# Substitutions in an antibody Fv against Replication factor A protein 3

The target is Replication factor A protein 3 from Wallemia, possibly a single domain of it: MDVSTIYVNSSNLNNFIGTTVRLVGKVLKVNENVAMLESTDGGQISVTMNRESDYGHSKFVEIIGKVQSEFAVQEYTSIPLGDELDLGAIDRVIQVMLKHRDIF

The starting Fv, with heavy (H:) and light (L:) chains each numbered sequentially: VH: EVQLVESGAEVKKPGSSVKVSCKASGGNFRNYVISWVRQAPGQGLEWMGRIKPAYDNTRYAQKFQGRVTITADESTSTAYMELSSLRSEDTAVYYCARFKDDPLSDNYGYWGQGTTVTVSS VL: QSALTQPASVSGSLGQSVTISCTGTSSNIGGGLNVSWYQQHPGKAPNLMIYDTIRASGVSNRFSGSKSGNTASLTISGLQAEDEADYYCSSYDTSGNLVFGGGTKLTVL

Computed backbone of the complex, before any changes:
């Protein structure tokens, strides 16, 4: 596991355009090779899926990918997380991790 | 159906300011990214900046930093772009454009009709 | 000056295919960031045609996009009279800015 890759949420994507990040989300829909996810903070993120991704029919996934814009990520890989997950609790952890990386 | 409607054309003197509005109808305004793009006569598209209304988060192109202010009002689903210290080179059509988080949506990449701003002495 | 370089004009006959190039740098297209293509008819706002390789809703399959290295390409097959327009590419850059190409005027002969 690459411990140097940071976790983000939808509100922080714009700070990481062009970089590889980790994110967790609820799969809202999949159309062709684009998945729409609910981020841990409730915002929406579009993911261009790796052609071999199918998310294992999991409701929740972790995505490792390159940030393309304020709302879009190109997937490198995905990890299915099952059907039960507390996005809010994860978001609180993500915010703490981001705060420690942004100490002035 | 989603539409972006901009305020009407304006004629301004050098040194003054202009504020263009962009009212969104339909969809969820909080989820938009609203960009402002201008086009001088016979010229190409030039990005000025953008706002994410949900987070009141702005970014400005360096060329316009210090002269442009972009704001949004969620209660009216309206974004604003104000450009100060106008010069004749600022004569252009000013577009608002929005991008949703779903590139396959019918309303991804929608543009307003454009606002003509003429700066003349 | 445009951050993305496009030819000023291209032309083709009805039924032919044309390709419009868009060349950037490692901070945008060359960094693997997606390219959007817009069509603009005279006096009208631009319309999204392609997001990376995905056609916008309602866009003919005659339009396709590709990308390799620092260069993206828009290919229009089976040219029709209504394809005559200006075409712009755009990409985000690693500084978070949206950048546009200078535009390409397509003439259909």
């Amino acid at each position: 596991m690459d411990v140097s890759t940071i976790y983000v949420n939808s509100s922080n994507l714009n700070n990481f355009i062009g970089t590889t990040v980790r994110l967790v989300g609820k799969v809202l829909k999949v159309n062709e090779n684009v998945a729409m996810l609910e981020s841990t903070d409730g915002g929406q993120i579009s993911v261009t899926m790796n052609r071999e991704s199918d998310y294992g029919h999991s409701k929740f996934v972790e995505i490792i990918g390159k940030v393309q814009s304020e709302f879009a990520v190109q997937e490198y890989t995905s990890i299915p997380l099952g059907d039960e997950l507390d996005l809010g609790a994860i978001d609180r952890v993500i915010q703490v991790m981001l705060k420690h990386r942004d100490i002035f | 159906e989603v539409q972006l409607v901009e305020s009407g054309a304006e004629v301004k003197k050098p040194g003054s300011s202009v504020k263009v509005s962009c009212k969104a109808s339909g969809g969820n305004f909080r989820n938009y990214v609203i960009s402002w793009v201008r086009q001088a006569p016979g010229q190409g598209l030039e990005w000025m900046g953008r706002i994410k209304p949900a987070y009141d988060n702005t970014r400005y192109a360096q060329k316009f930093q210090g002269r442009v202010t972009i704001t949004a009002d969620e209660s009216t689903s309206t974004a604003y772009m104000e450009l100060s210290s106008l010069r004749s080179e600022d004569t252009a059509v000013y577009y608002c454009a929005r991008f949703k988080d779903d590139p396959l949506s019918d309303n991804y990449g929608y543009w307003g009709q454009g606002t003509t701003v003429t700066v003349s002495s | 000056q445009s951050a993305l370089t496009q030819p000023a004009s291209v032309s083709g006959s009805l039924g032919q295919s044309v390709t419009i190039s868009c060349t950037g740098t490692s901070s945008n297209i060359g960094g693997g960031l997606n390219v959007s293509w817009y069509q603009q008819h005279p006096g009208k706002a631009p319309n999204l045609m392609i997001y990376d390789t995905i056609r916008a809703s309602g866009v003919s399959n005659r339009f396709s996009g590709s990308k390799s290295g620092n260069t993206a390409s828009l290919t229009i097959s089976g040219l029709q009279a209504e394809d005559e327009a200006d075409y712009y590419c755009s990409s985000y850059d690693t500084s978070g800015n949206l950048v546009f190409g200078g535009g390409t005027k397509l003439t259909v002969l």

All structures and binding outcomes here are computed predictions, with no measurements behind them.

## H:Asp102→Glu

H:Asp102→Glu makes predicted binding weaker. The substitution keeps the negative charge at this CDR-H3 position and lengthens the side chain by one methylene. Neither design settles into a reliable pose, so contacts cannot explain the difference. The starting Fv remains the template, the best design so far, on which each variant is built.

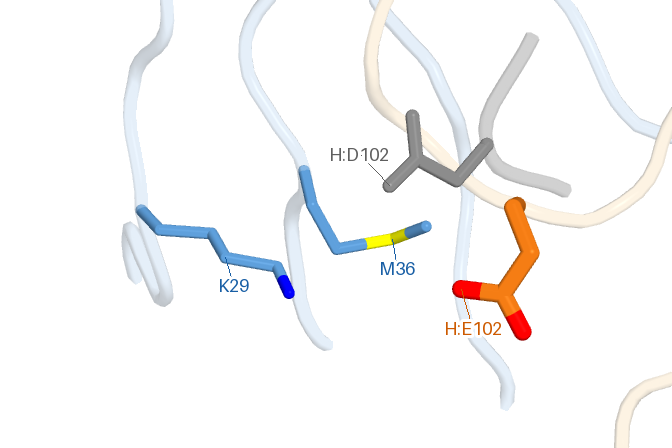
H:Asp102→Glu is shown with the old side chain in gray, the new one in orange, and target Lys29 and Met36 in blue. Only one of the repeated predictions is pictured each time, with dashes for its possible hydrogen bonds; a bond that most other predictions lack is treated as absent in the text.

## L:Tyr51→Phe

For the L:Tyr51→Phe variant, the computed strength of binding shrinks. This framework residue keeps its ring and loses its hydroxyl. The placement of the Fv is still uncertain, leaving the cause unknown, and the tyrosine stays.

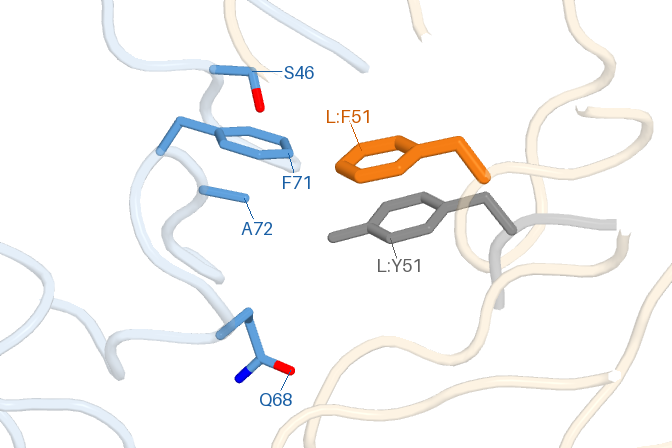
L:Tyr51→Phe is shown with target Ser46, Gln68, Phe71 and Ala72.

## L:Gly31→Arg

The L:Gly31→Arg variant's predicted affinity is higher than the template's. A well-defined pose now appears, in which this CDR-L1 arginine rests against target Gly18 and makes a backbone hydrogen bond to target Lys66. Arginine offers more surface than glycine and restricts the backbone more, and either property may help seat the loop. This variant becomes the template.

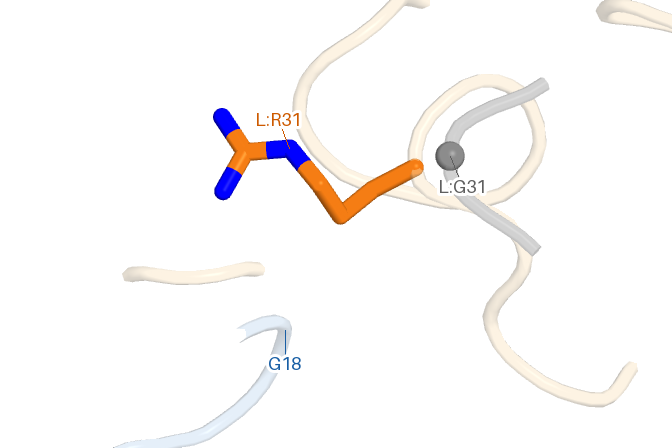
L:Gly31→Arg is shown with target Gly18.

## H:Tyr55→His

H:Tyr55→His is predicted to be a wash. In CDR-H2, the tyrosine only grazes target Ser10, Asp41 and Gly43, and the smaller histidine holds no lasting contact. Elsewhere, H:Asp101 gains packing against target Phe71. These small changes seem to add up to little, and the template keeps its tyrosine.

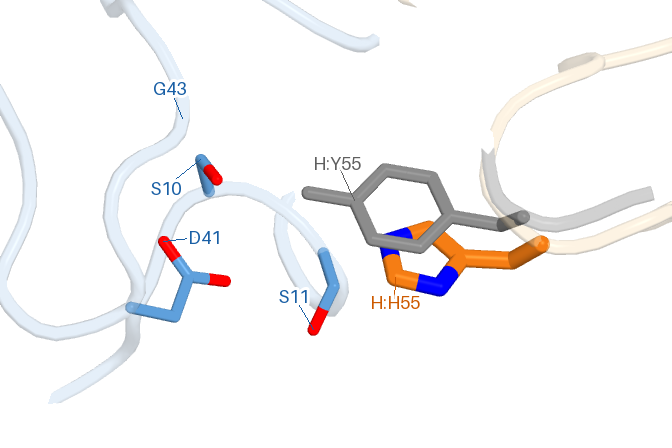
H:Tyr55→His is shown with target Ser10, Ser11, Asp41 and Gly43.

## H:Lys52→Ile

H:Lys52→Ile makes modelled binding much stronger. The CDR-H2 lysine lies against target Glu70 without forming a salt bridge. Isoleucine keeps that contact and adds target Asn14 and Phe71. A compact hydrocarbon probably suits the space beside the aromatic ring better than a flexible side chain whose charge is costly to bury. The substitution is carried forward.

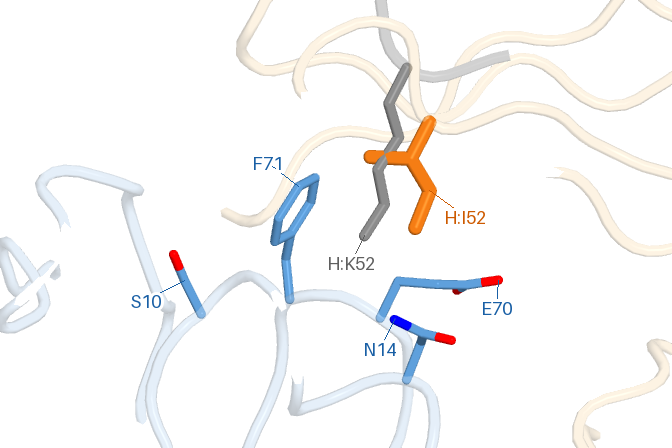
H:Lys52→Ile is shown with target Ser10, Asn14, Glu70 and Phe71.

## H:Asp101→Val

For the H:Asp101→Val variant, the predicted strength of binding grows greatly. The CDR-H3 aspartate makes a backbone hydrogen bond to target Ser46. Valine preserves it and also nestles against target Met36, Gln44, Ile45, Ser46 and Phe71, while H:Leu104 gains contact with target Glu32.

Methionine, isoleucine and phenylalanine give this patch a hydrophobic character. It likely welcomes valine more than a carboxylate, which must shed water to enter. The variant becomes the template.

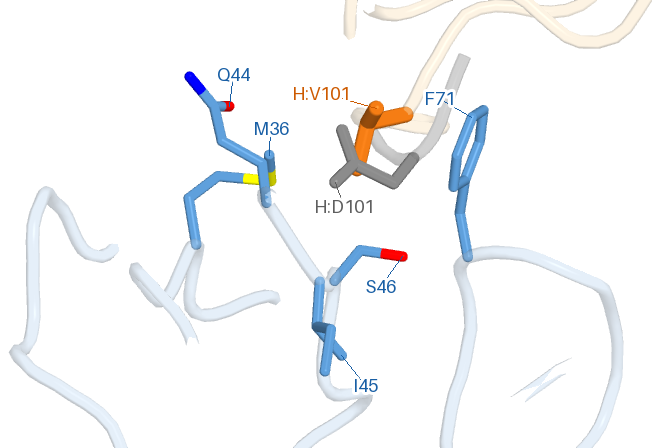
H:Asp101→Val is shown with target Met36, Gln44, Ile45, Ser46 and Phe71.

## H:Phe99→Trp

The H:Phe99→Trp variant's computed affinity is about the same as the template's. Either ring at this CDR-H3 position merely brushes target Phe71, so the larger indole adds no real packing. The phenylalanine is retained.

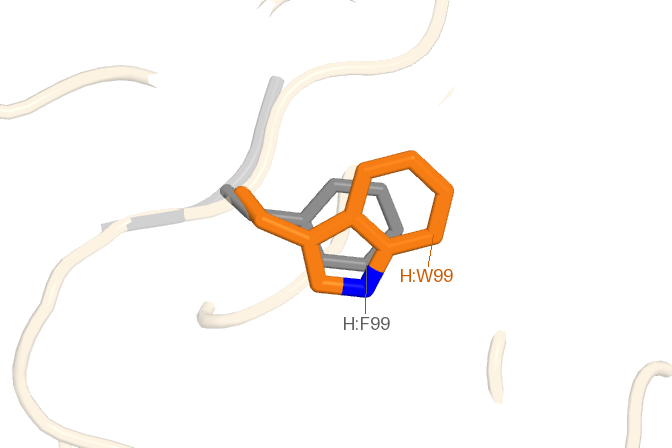
H:Phe99→Trp is shown with no target residue near enough to draw.

## H:Lys100→Trp

H:Lys100→Trp is expected to be a setback. Both side chains make only glancing contact with target Phe71, but further along CDR-H3, H:Asp102 loses its salt bridge to target Lys29. The bulky ring may shift the loop, which suggests that a residue can matter through its effect on neighbours. The template is unchanged.

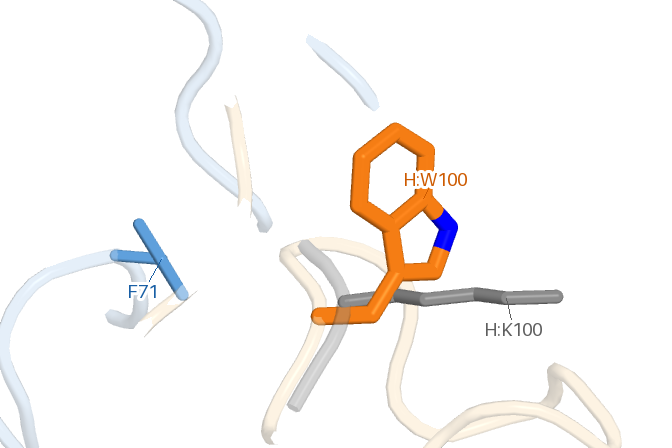
H:Lys100→Trp is shown with target Phe71.

## L:Leu33→Phe

L:Leu33→Phe makes predicted binding weaker. Leucine and phenylalanine both lie against target Ile17, Gly18 and Gln68, but with phenylalanine, L:Arg31 no longer rests on target Gly18. The larger, stiffer side chain may displace its CDR-L1 neighbour while reaching nothing new. Leucine stays.

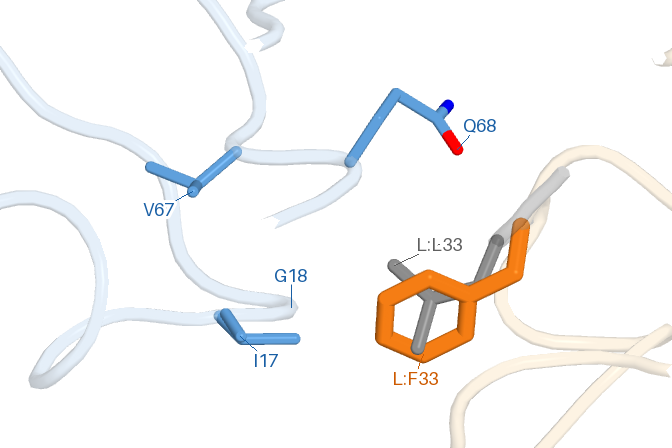
L:Leu33→Phe is shown with target Ile17, Gly18, Val67 and Gln68.

## H:Asn31→Thr

For the H:Asn31→Thr variant, the modelled strength of binding persists at about the same level. The CDR-H1 asparagine skims target Gln44 and Phe71, and threonine skims only the latter. Exchanging small polar residues at the rim appears to matter little, and the substitution is not adopted.

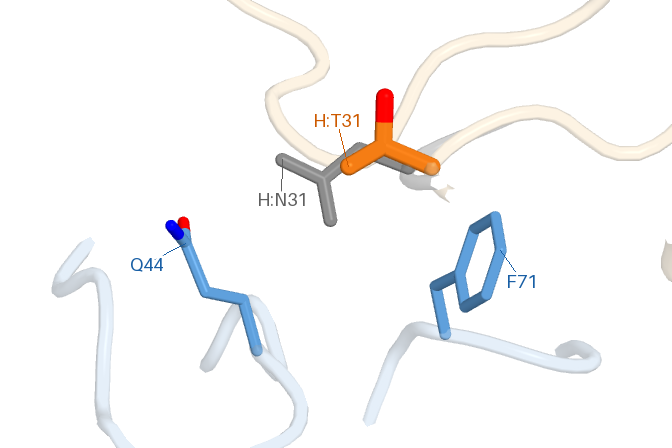
H:Asn31→Thr is shown with target Gln44 and Phe71.

## L:Asp93→Glu

The L:Asp93→Glu variant's predicted affinity roughly matches the template's. Each acid at this CDR-L3 position has only marginal contact with target Ile17, and glutamate's extra reach finds no charged partner on the target. Aspartate is kept.

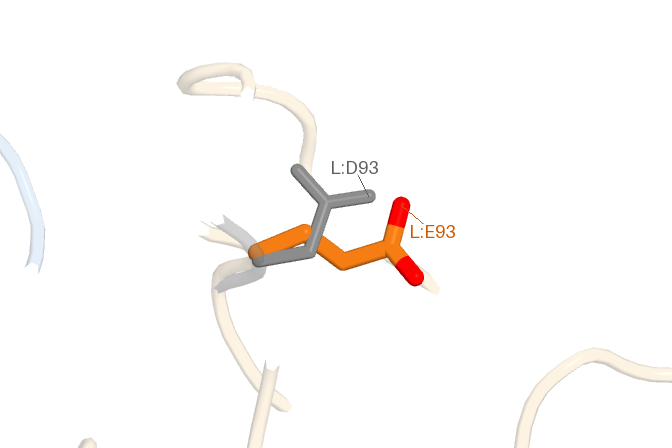
L:Asp93→Glu is shown with no target residue within drawing range.

## H:Asp102→Met

H:Asp102→Met is predicted to be a large setback. The CDR-H3 aspartate forms a salt bridge with target Lys29 and sits against target Met36. Methionine keeps the packing but cannot pair with the charge. In addition, H:Arg50 loses its hydrogen bond to target Asn14, and H:Val101 loses contact with target Met36.

The salt bridge plausibly helps position the wider interface. Since glutamate also does worse, albeit in the starting Fv, length may matter as well as charge. The template keeps aspartate.

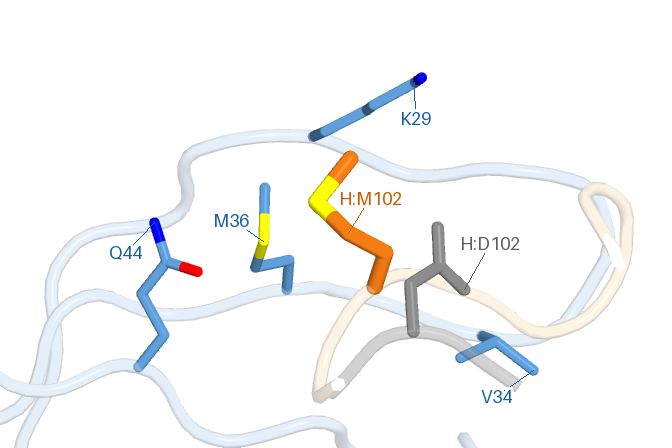
H:Asp102→Met is shown with target Lys29, Val34, Met36 and Gln44.

## H:Pro103→Met

H:Pro103→Met makes computed binding weaker. Proline contacts target Val34, and methionine reaches target Ser46 as well, but H:Leu104 loses its packing against target Glu32. Proline's ring constrains the backbone and may hold CDR-H3 in a shape worth more than the added contact. Proline remains.

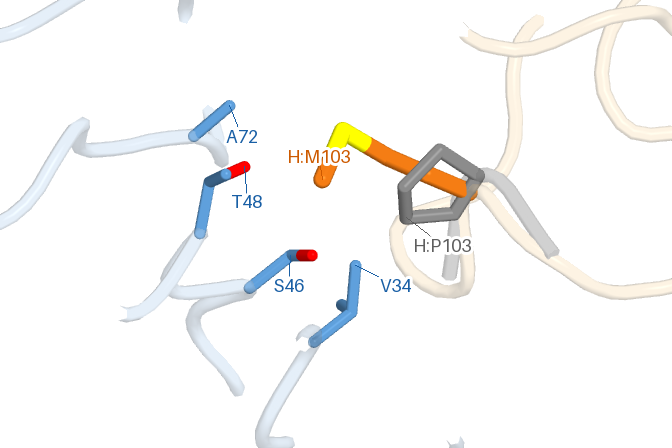
H:Pro103→Met is shown with target Val34, Ser46, Thr48 and Ala72.

## H:Tyr55→Trp

For the H:Tyr55→Trp variant, the expected strength of binding holds roughly steady. In the current template, this CDR-H2 tyrosine lies against target Ser10 and Ser11 and hydrogen-bonds to the former. Tryptophan gives up the bond but extends the packing to target Asp41 and Gly43. The effects may cancel, and tyrosine is retained.

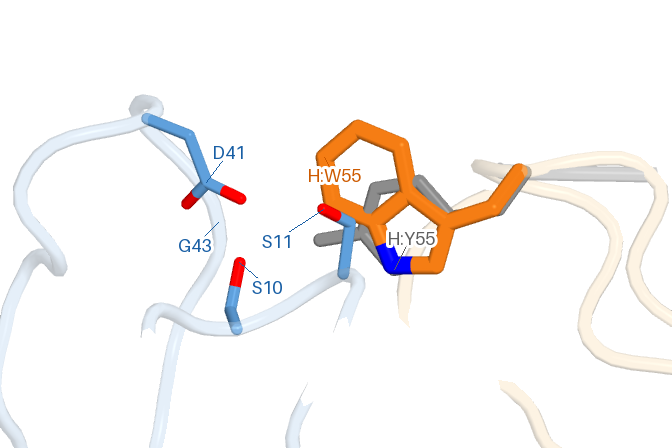
H:Tyr55→Trp is shown with target Ser10, Ser11, Asp41 and Gly43.

## L:Thr94→Ser

The L:Thr94→Ser variant's modelled affinity is about equal to the template's. With or without its methyl group, this CDR-L3 residue only just reaches target Ile17. L:Arg31 gains a hydrogen bond to the backbone of target Gly18, without evident benefit, and the template stands.

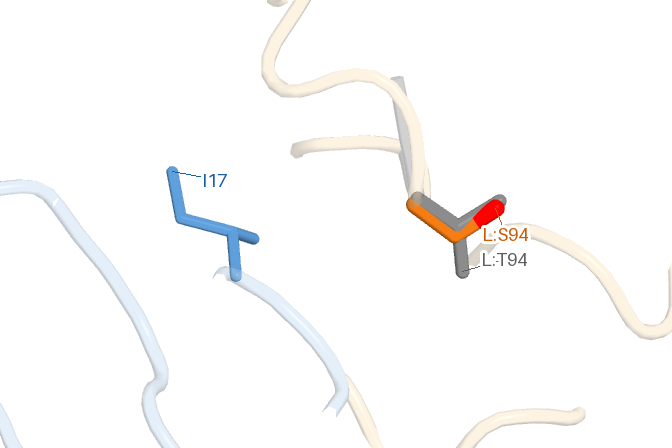
L:Thr94→Ser is shown with target Ile17.

## L:Gly31→Arg + H:Lys52→Ile + H:Asp101→Val

The best design in the series carries these three substitutions. It has a confidently modelled interface and is predicted to bind far better than the starting Fv.

Its sequence is: VH: EVQLVESGAEVKKPGSSVKVSCKASGGNFRNYVISWVRQAPGQGLEWMGRIIPAYDNTRYAQKFQGRVTITADESTSTAYMELSSLRSEDTAVYYCARFKVDPLSDNYGYWGQGTTVTVSS VL: QSALTQPASVSGSLGQSVTISCTGTSSNIGRGLNVSWYQQHPGKAPNLMIYDTIRASGVSNRFSGSKSGNTASLTISGLQAEDEADYYCSSYDTSGNLVFGGGTKLTVL

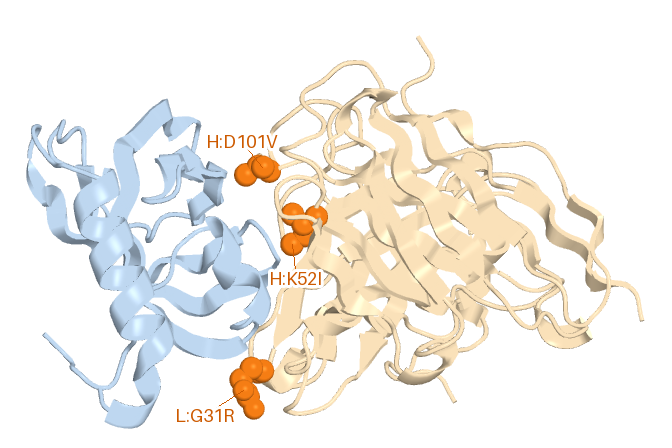
The whole complex is shown with the target in pale blue, the Fv in pale orange, and side chains that differ from the start as orange spheres.

## What this target wants from a binder

The predictions most strongly favor branched hydrophobic side chains around target Phe71, namely H:Ile52 and H:Val101, over the charged residues they replace. In CDR-H3 they also favor the short acid H:Asp102, paired with target Lys29, and the rigid H:Pro103 against target Val34. In CDR-L1 they prefer L:Arg31 to glycine and L:Leu33 to phenylalanine, both beside target Gly18.

Other modelled contacts are untested by substitution. H:Arg50 forms a salt bridge and L:Tyr92 a hydrogen bond with target Glu70, while L:Gly32 and L:Asn34 make backbone hydrogen bonds to target Gln68. H:Val33 and H:Leu104 add packing.

The substitutions tried at H:Asn31, H:Tyr55, H:Phe99, L:Asp93 and L:Thr94 make little difference. The predictions disfavor lengthening or neutralizing H:Asp102 and, for reasons unknown, removing the hydroxyl of L:Tyr51. They also disfavor added bulk at H:Lys100, H:Pro103 and L:Leu33, where each larger side chain keeps the position's contacts but costs a neighbour one of its own.